Client: The target is a TetR family bacterial regulatory protein from Planctomycetota, possibly one domain of it: MARPRTISDELILETARECFFEHGPSVSTDLIAEQLGVSPQALFKRFNNKQELMLAAVAPTGQASWIPLVEAGPDDRSLDEQLTEILQVLADFFVDISRRMSVLRWSGLDPKKLLDRFDEPPPLVDIRVLAGWLSRAADKGLIRPVDFRATAVMMLTSMHGPAMLTDMLGQHPTGHSRDEYVALMVDVLLQGMVPRD

The starting design is an 85-residue minibinder: MKVKAELDVKEFFRLLKMLDYYFGGNALIRAIVEDEDGSEETYVYVLEGSNLAKIADLVNSDSLVSVEVEVEGDKARLEFRVKAR

Computed backbone of the complex, before any changes:
């Protein structure tokens, strides 16, 4: 059975990432090549060694996928709908980040290699983007004026903390599903941010 | 306090992650690896930095891991046993 003459870097990285998530940083490159249907030589023609493959596959990128969504808003939907969407994408993002950081921590990676990938600390970018959304929401009367930076930190940490704890505990620390937990946090935000006369 | 258990590999790594989080730098890991002939090799690591990868490499995905954990104040000791193959 013939395989493609050229395997894309994207397919290689996606497959490697799945292998690192399932088996940890110690997974053999032979197993990764097997999953791709290529020889180990073909794999190393594209990546110099296992650590470089792992960095390319697992290290966080400079732009989180939720950022364009938040930068484009708010829109005409209710506050409830928009907060639910934002917290859902943040929850998924932090689960993904926690899995990636766990692989990298247990791999022996030099932390400087990870830090050098960013011009600005990612948490500061995240806070600024989400605070911007809150500021624009207040301008439209969707929320009352609040401390936007503090509120953004609270929203971010409310999704990040459970993701970190889930990685350590093997289950969500509250016993709730993602959707149940998000709904609970949206209710807290609605009670604190709805407009007052 | 001292706790003994038998763990699968996923449970064992969750225990290591908890020790790293709560005691990083103050957790001592003693790994006892039994070879095919029944001889034992012992490795001792502080749970930090590059040692994390070395500890992870001692355990394969099919291992059943016998552990003993002792916590005193801000320090922890973990002893674990695995078979080499």

Where does it sit?

Consultant: All structures and effects here come from a model's assessment of the interface, not from measurement. The site spans target residues F20 to S28, S102 to P111 and M164 to G170. The binder's first helix lays L16 on target W106, pairs K17 and D20 with target D167 and R105, and sets R14, M18 and Y21 near target M168. Binder L47 and the second helix's L52 also contact W106.

Client: What does F13→W do?

Consultant: Predicted affinity rises. F13, in the first helix, has no steady contact, whereas W13 lies against target H23, G24, P25 and W106 and hydrogen bonds to the H23 backbone. The larger ring and its NH donor probably explain the gain. Binder A56 also picks up a backbone hydrogen bond to target S26, though K17 loses its bond to target S102. This mutant becomes the running best.

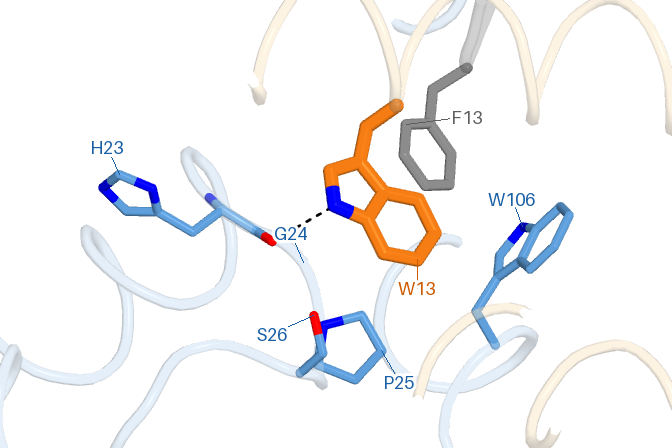
F13→W beside target H23, G24, P25, S26 and W106, with the old side chain gray, the new one orange and target residues blue. Here and below, any dashes link polar atoms that lie close in one sampled model; the text goes by what most predictions agree on, which may be fewer bonds.

Client: And G49→Q + L52→R + D57→N, in the second helix?

Consultant: This is a better predicted binder, and all three substitutions carry forward. Q49 reaches target P111, which glycine did not. R52 keeps leucine's contacts with target R105 and W106, despite bringing a like charge near R105. N57 only grazes target S26, while W13 gains target S102 and V103. No single substitution can take the credit.

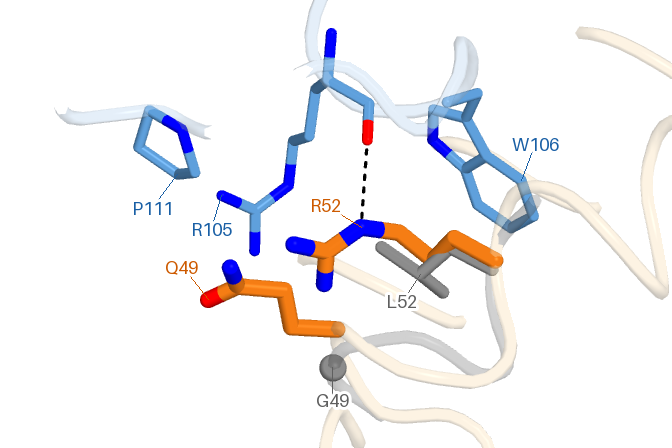
L52→R and G49→Q with target R105, W106 and P111.

Client: How about V9→I + L16→I + Y22→W?

Consultant: Computed binding goes down. Within the first helix, I9 only brushes target E22 and H23, where valine rested on H23. I16 still meets target W106, and W22 loses tyrosine's faint touch on target L165. Binder K10 gives up a salt bridge to E22, and W13 slips off target H23 and G24. Loosening along that stretch may be the cost, whichever substitution causes it.

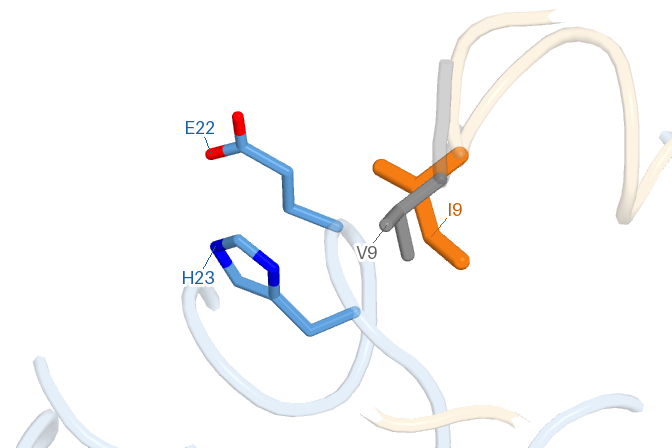
V9→I near target E22 and H23.

Client: What happens with L16→H + Y21→R + N60→F?

Consultant: Predicted affinity falls sharply, and the model cannot place the binder reliably, so there are no new contacts to read. L16 covered target W106 and Y21 covered target M164 and M168, while N60, in a loop, had no lasting contact. Putting more polar groups against those hydrophobic surfaces is a plausible cause.

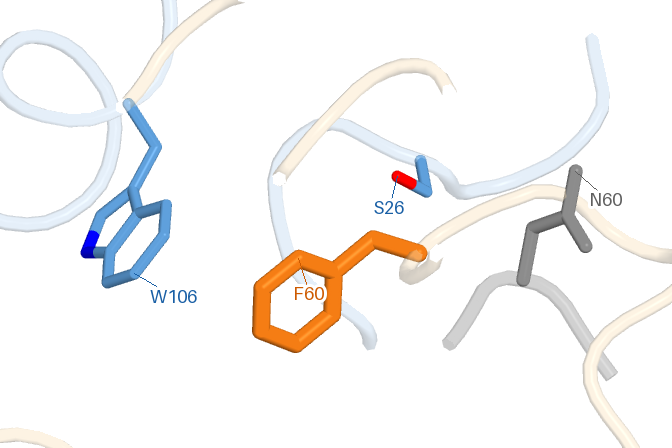
N60→F with target S26 and W106.

Client: What about W13→L?

Consultant: It is a far poorer predicted binder. In the running best, W13 hydrogen bonds to the target F21 backbone and spans target H23 to P25, S102, V103 and W106. Leucine merely skims H23 and G24, and binder K17 loses its backbone bond to target D167. A smaller side chain with no donor apparently cannot bridge these two target segments.

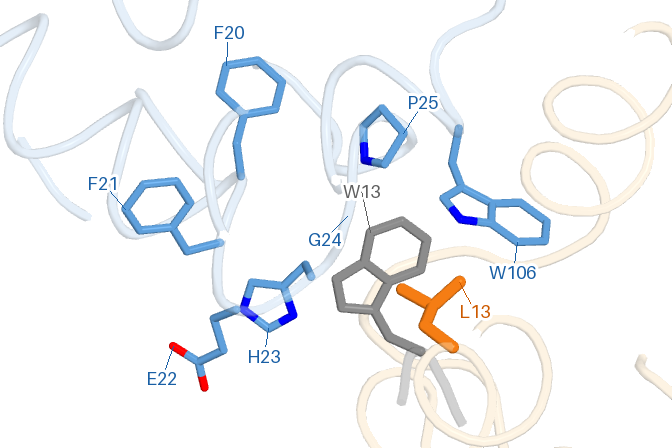
W13→L among target F20 to P25 and W106.

Client: And L16→K?

Consultant: Computed binding drops steeply, and no trustworthy arrangement of the complex emerges. This substitution comes alone, so position 16 itself matters. Leucine offers target W106 a compact nonpolar surface, and lysine probably forces a charge into a spot that poorly accommodates it.

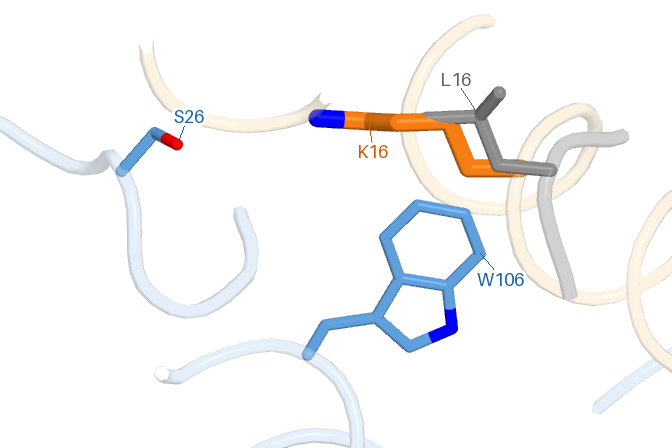
L16→K with target S26 and W106.

Client: What does Y22→L give?

Consultant: Predicted affinity is about the same, so the running best stands. Binder Y22 hardly reaches target L165, and leucine makes no steady contact. This position seems peripheral to the interface.

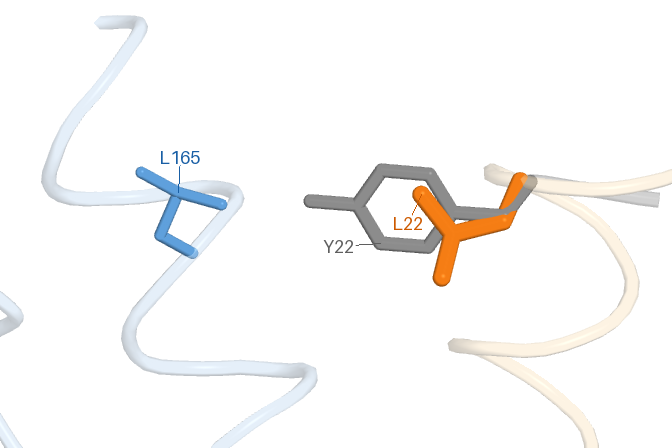
Y22→L near target L165.

Client: How does A53→M fare?

Consultant: Computed binding is essentially unchanged. Alanine, in the second helix, just grazes target W106, S107 and G108. Methionine settles against S107 and G108, and binder S61 gains a hydrogen bond to the target S28 backbone. Those extra contacts bring no clear benefit, and alanine stays.

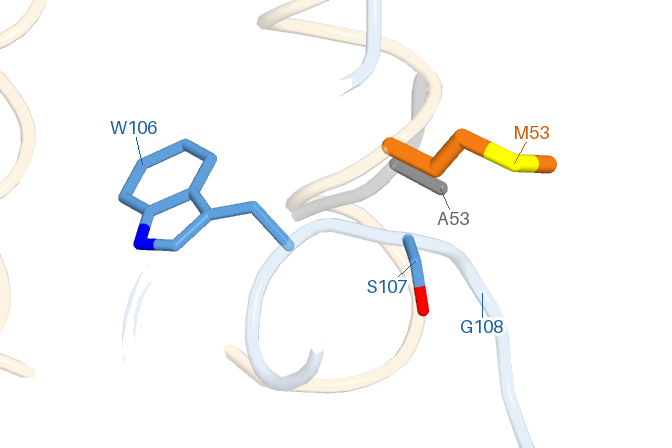
A53→M beside target W106, S107 and G108.

Client: What about A56→G?

Consultant: Predicted affinity is much lower. A56, also in the second helix, hydrogen bonds through its backbone to target S26, while glycine scarcely meets that residue. W13 also loses target S102 and V103. Glycine has the same backbone bonding groups, so the likely trouble is added flexibility and the missing methyl group, which could let the helix shift.

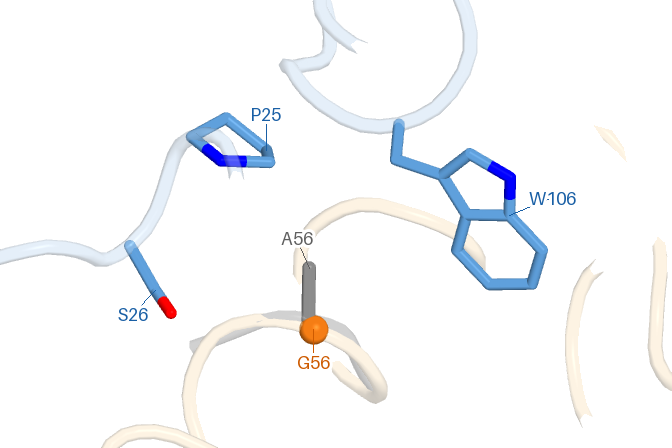
A56→G with target P25, S26 and W106.

Client: And L16→T + R52→M + A56→G?

Consultant: The mutant is a much poorer predicted binder, with no dependable placement. It alters two residues that lay on target W106, L16 and R52, as well as the one bonded to target S26. Since A56→G is very costly alone, this says little about threonine or methionine.

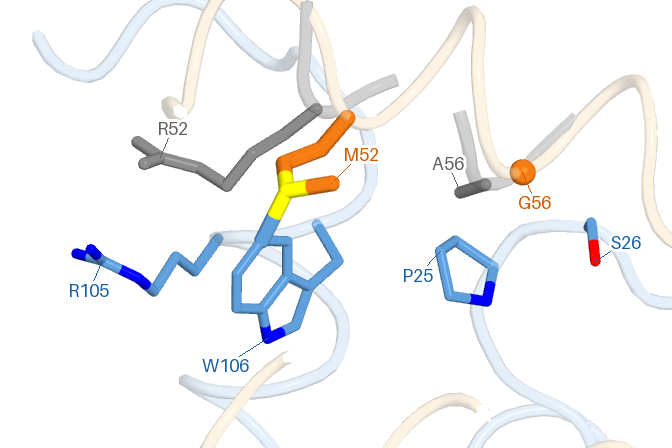
R52→M and A56→G with target P25, S26, R105 and W106.

Client: What does M18→A do?

Consultant: Predicted affinity holds about level, and the substitution is not kept. In the running best, M18 of the first helix only brushes target M168 and L169, and alanine still brushes M168. The long side chain appears to contribute little.

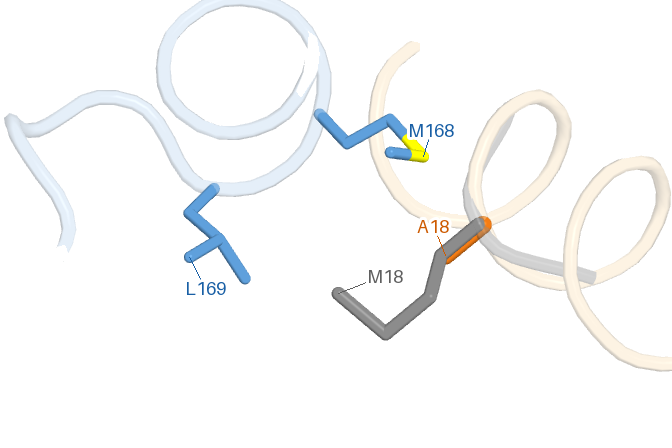
M18→A near target M168 and L169.

Client: How about A56→V?

Consultant: Computed binding goes up, making this the running best. Valine keeps the backbone hydrogen bond to target S26 and adds contact with target P25 and W106. Its branched side chain probably fills space between those rings. That fits the order at this position, with glycine below alanine and alanine below valine.

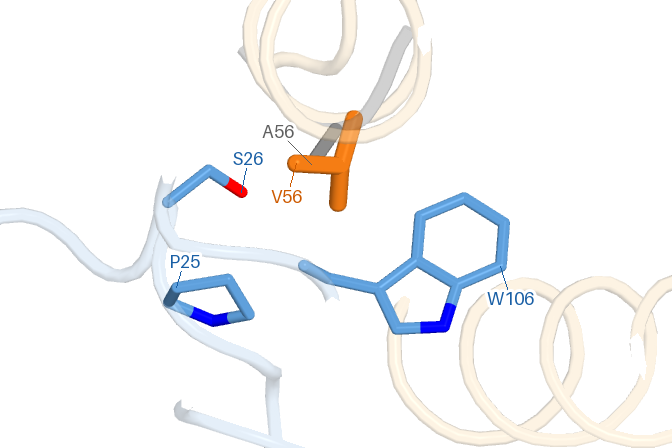
A56→V with target P25, S26 and W106.

Client: What comes of R52→V + V59→A + R85→K?

Consultant: Predicted affinity falls a long way, and the binder's position becomes uncertain. R52 lay along target R105 and W106, whereas the loop residues V59 and R85 only skimmed target S26. Valine may be too short to cover what leucine and arginine both reach, but the substitution at 52 is not isolated.

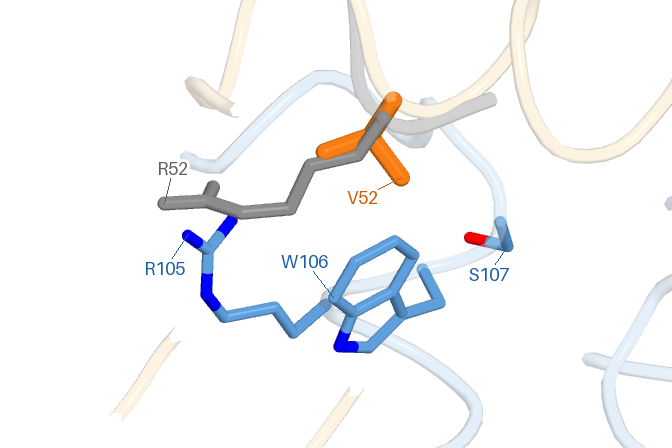
R52→V beside target R105, W106 and S107.

Client: And D35→N + S61→V + V67→S?

Consultant: Computed binding goes down heavily. Positions 35 and 67, in binder strands, have no steady target contact before or after. Loop position 61 trades a light touch on target V27 and S28 for one on S26, and W13 loses its hydrogen bond to target F21. These contacts hardly explain so large a drop; an effect on the binder's own fold is possible.

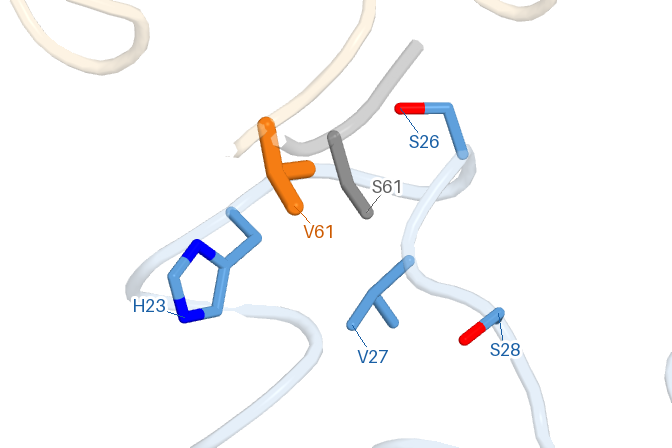
S61→V near target H23, S26, V27 and S28.

Client: What about K17→M?

Consultant: Predicted affinity is lower. K17, in the first helix, forms a salt bridge with target D167 and hydrogen bonds to its backbone. Uncharged methionine can do neither and leans on target W106 instead. Binder R14 picks up a bond to the D167 backbone, but W13 loses target F21 and H23. Lysine's charged tip seems more useful here than extra hydrophobic contact.

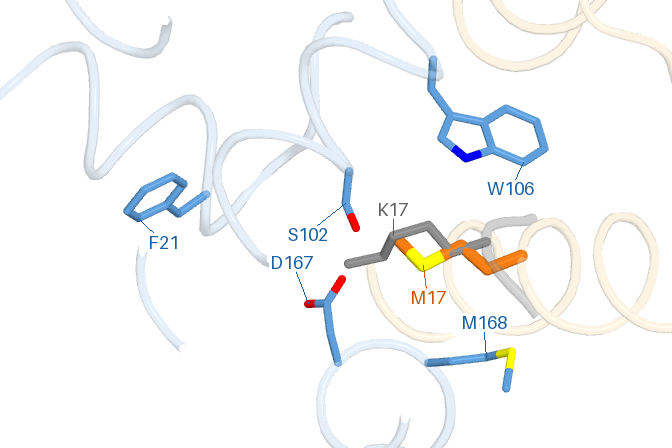
K17→M with target F21, S102, W106, D167 and M168.

Client: How does W13→F fare?

Consultant: It gives a far poorer predicted binder. Phenylalanine retains target G24, P25 and W106, but loses H23, S102, V103 and the hydrogen bond to F21. Binder V56 also loses its bond to target S26. As with leucine, tryptophan's breadth and NH appear to be what is missing, so aromatic character alone is not enough.

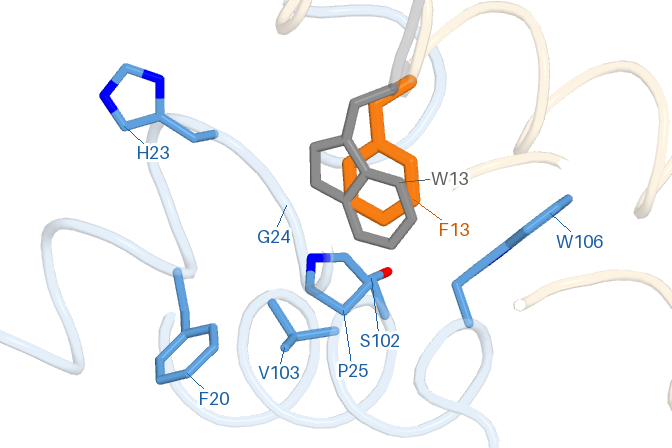
W13→F among target F20, H23, G24, P25, S102, V103 and W106.

Client: And L16→F + Y21→Q + Y22→H?

Consultant: Predicted affinity is far lower, with no credible docking to inspect. Phenylalanine might crowd target W106 where leucine fitted, and glutamine removes the ring that lay on target M164 and M168. Position 22 tolerated leucine, making it a less likely cause, though the three cannot be separated.

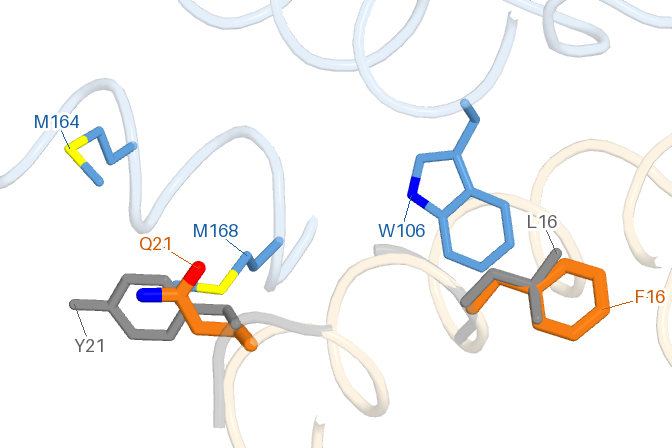
Y21→Q and L16→F with target W106, M164 and M168.

Client: Which design is best overall?

Consultant: The one carrying F13→W + G49→Q + L52→R + A56→V + D57→N. Its predicted affinity is far higher than the starting design's, and its interface is modelled with confidence. Its sequence is: MKVKAELDVKEFWRLLKMLDYYFGGNALIRAIVEDEDGSEETYVYVLEQSNRAKIVNLVNSDSLVSVEVEVEGDKARLEFRVKAR

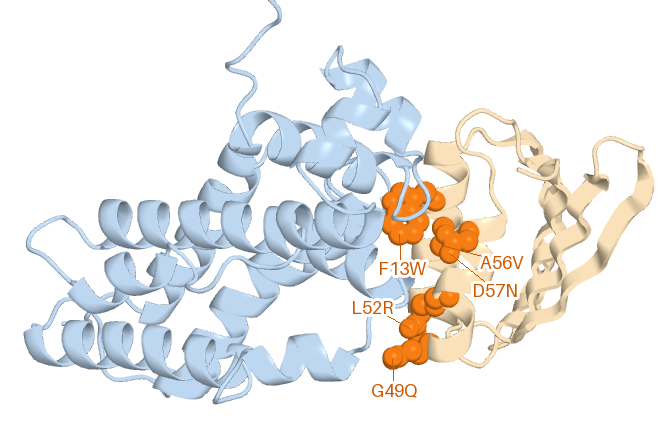
The whole final complex, with the target pale blue, the binder pale orange and side chains that differ from the start as orange spheres.

Client: So what does this target want from a binder?

Consultant: The predictions favor surrounding target W106, here with binder W13, L16, D20, L47, R52 and V56. The clearest preferences are tryptophan at 13, to span target segments and bond to the backbone; leucine at 16; valine at 56, against target P25 with its backbone bonded to S26; and a positive side chain at 17 for target D167.

Less certain, because never isolated, are a long side chain at 52, glutamine at 49 for target P111, and an aromatic ring at 21 over target M164 and M168. Binder K10 on target E22 and H23, R14 on target M168 to G170, and the salt bridge from D20 to target R105 complete the interface, but are never varied.

Binder positions 18, 22 and 53 tolerate the single substitutions tried. The predictions disfavor a smaller side chain at 13, lysine at 16, glycine at 56 and loss of the charge at 17, and they suggest caution even with residues that scarcely meet the target.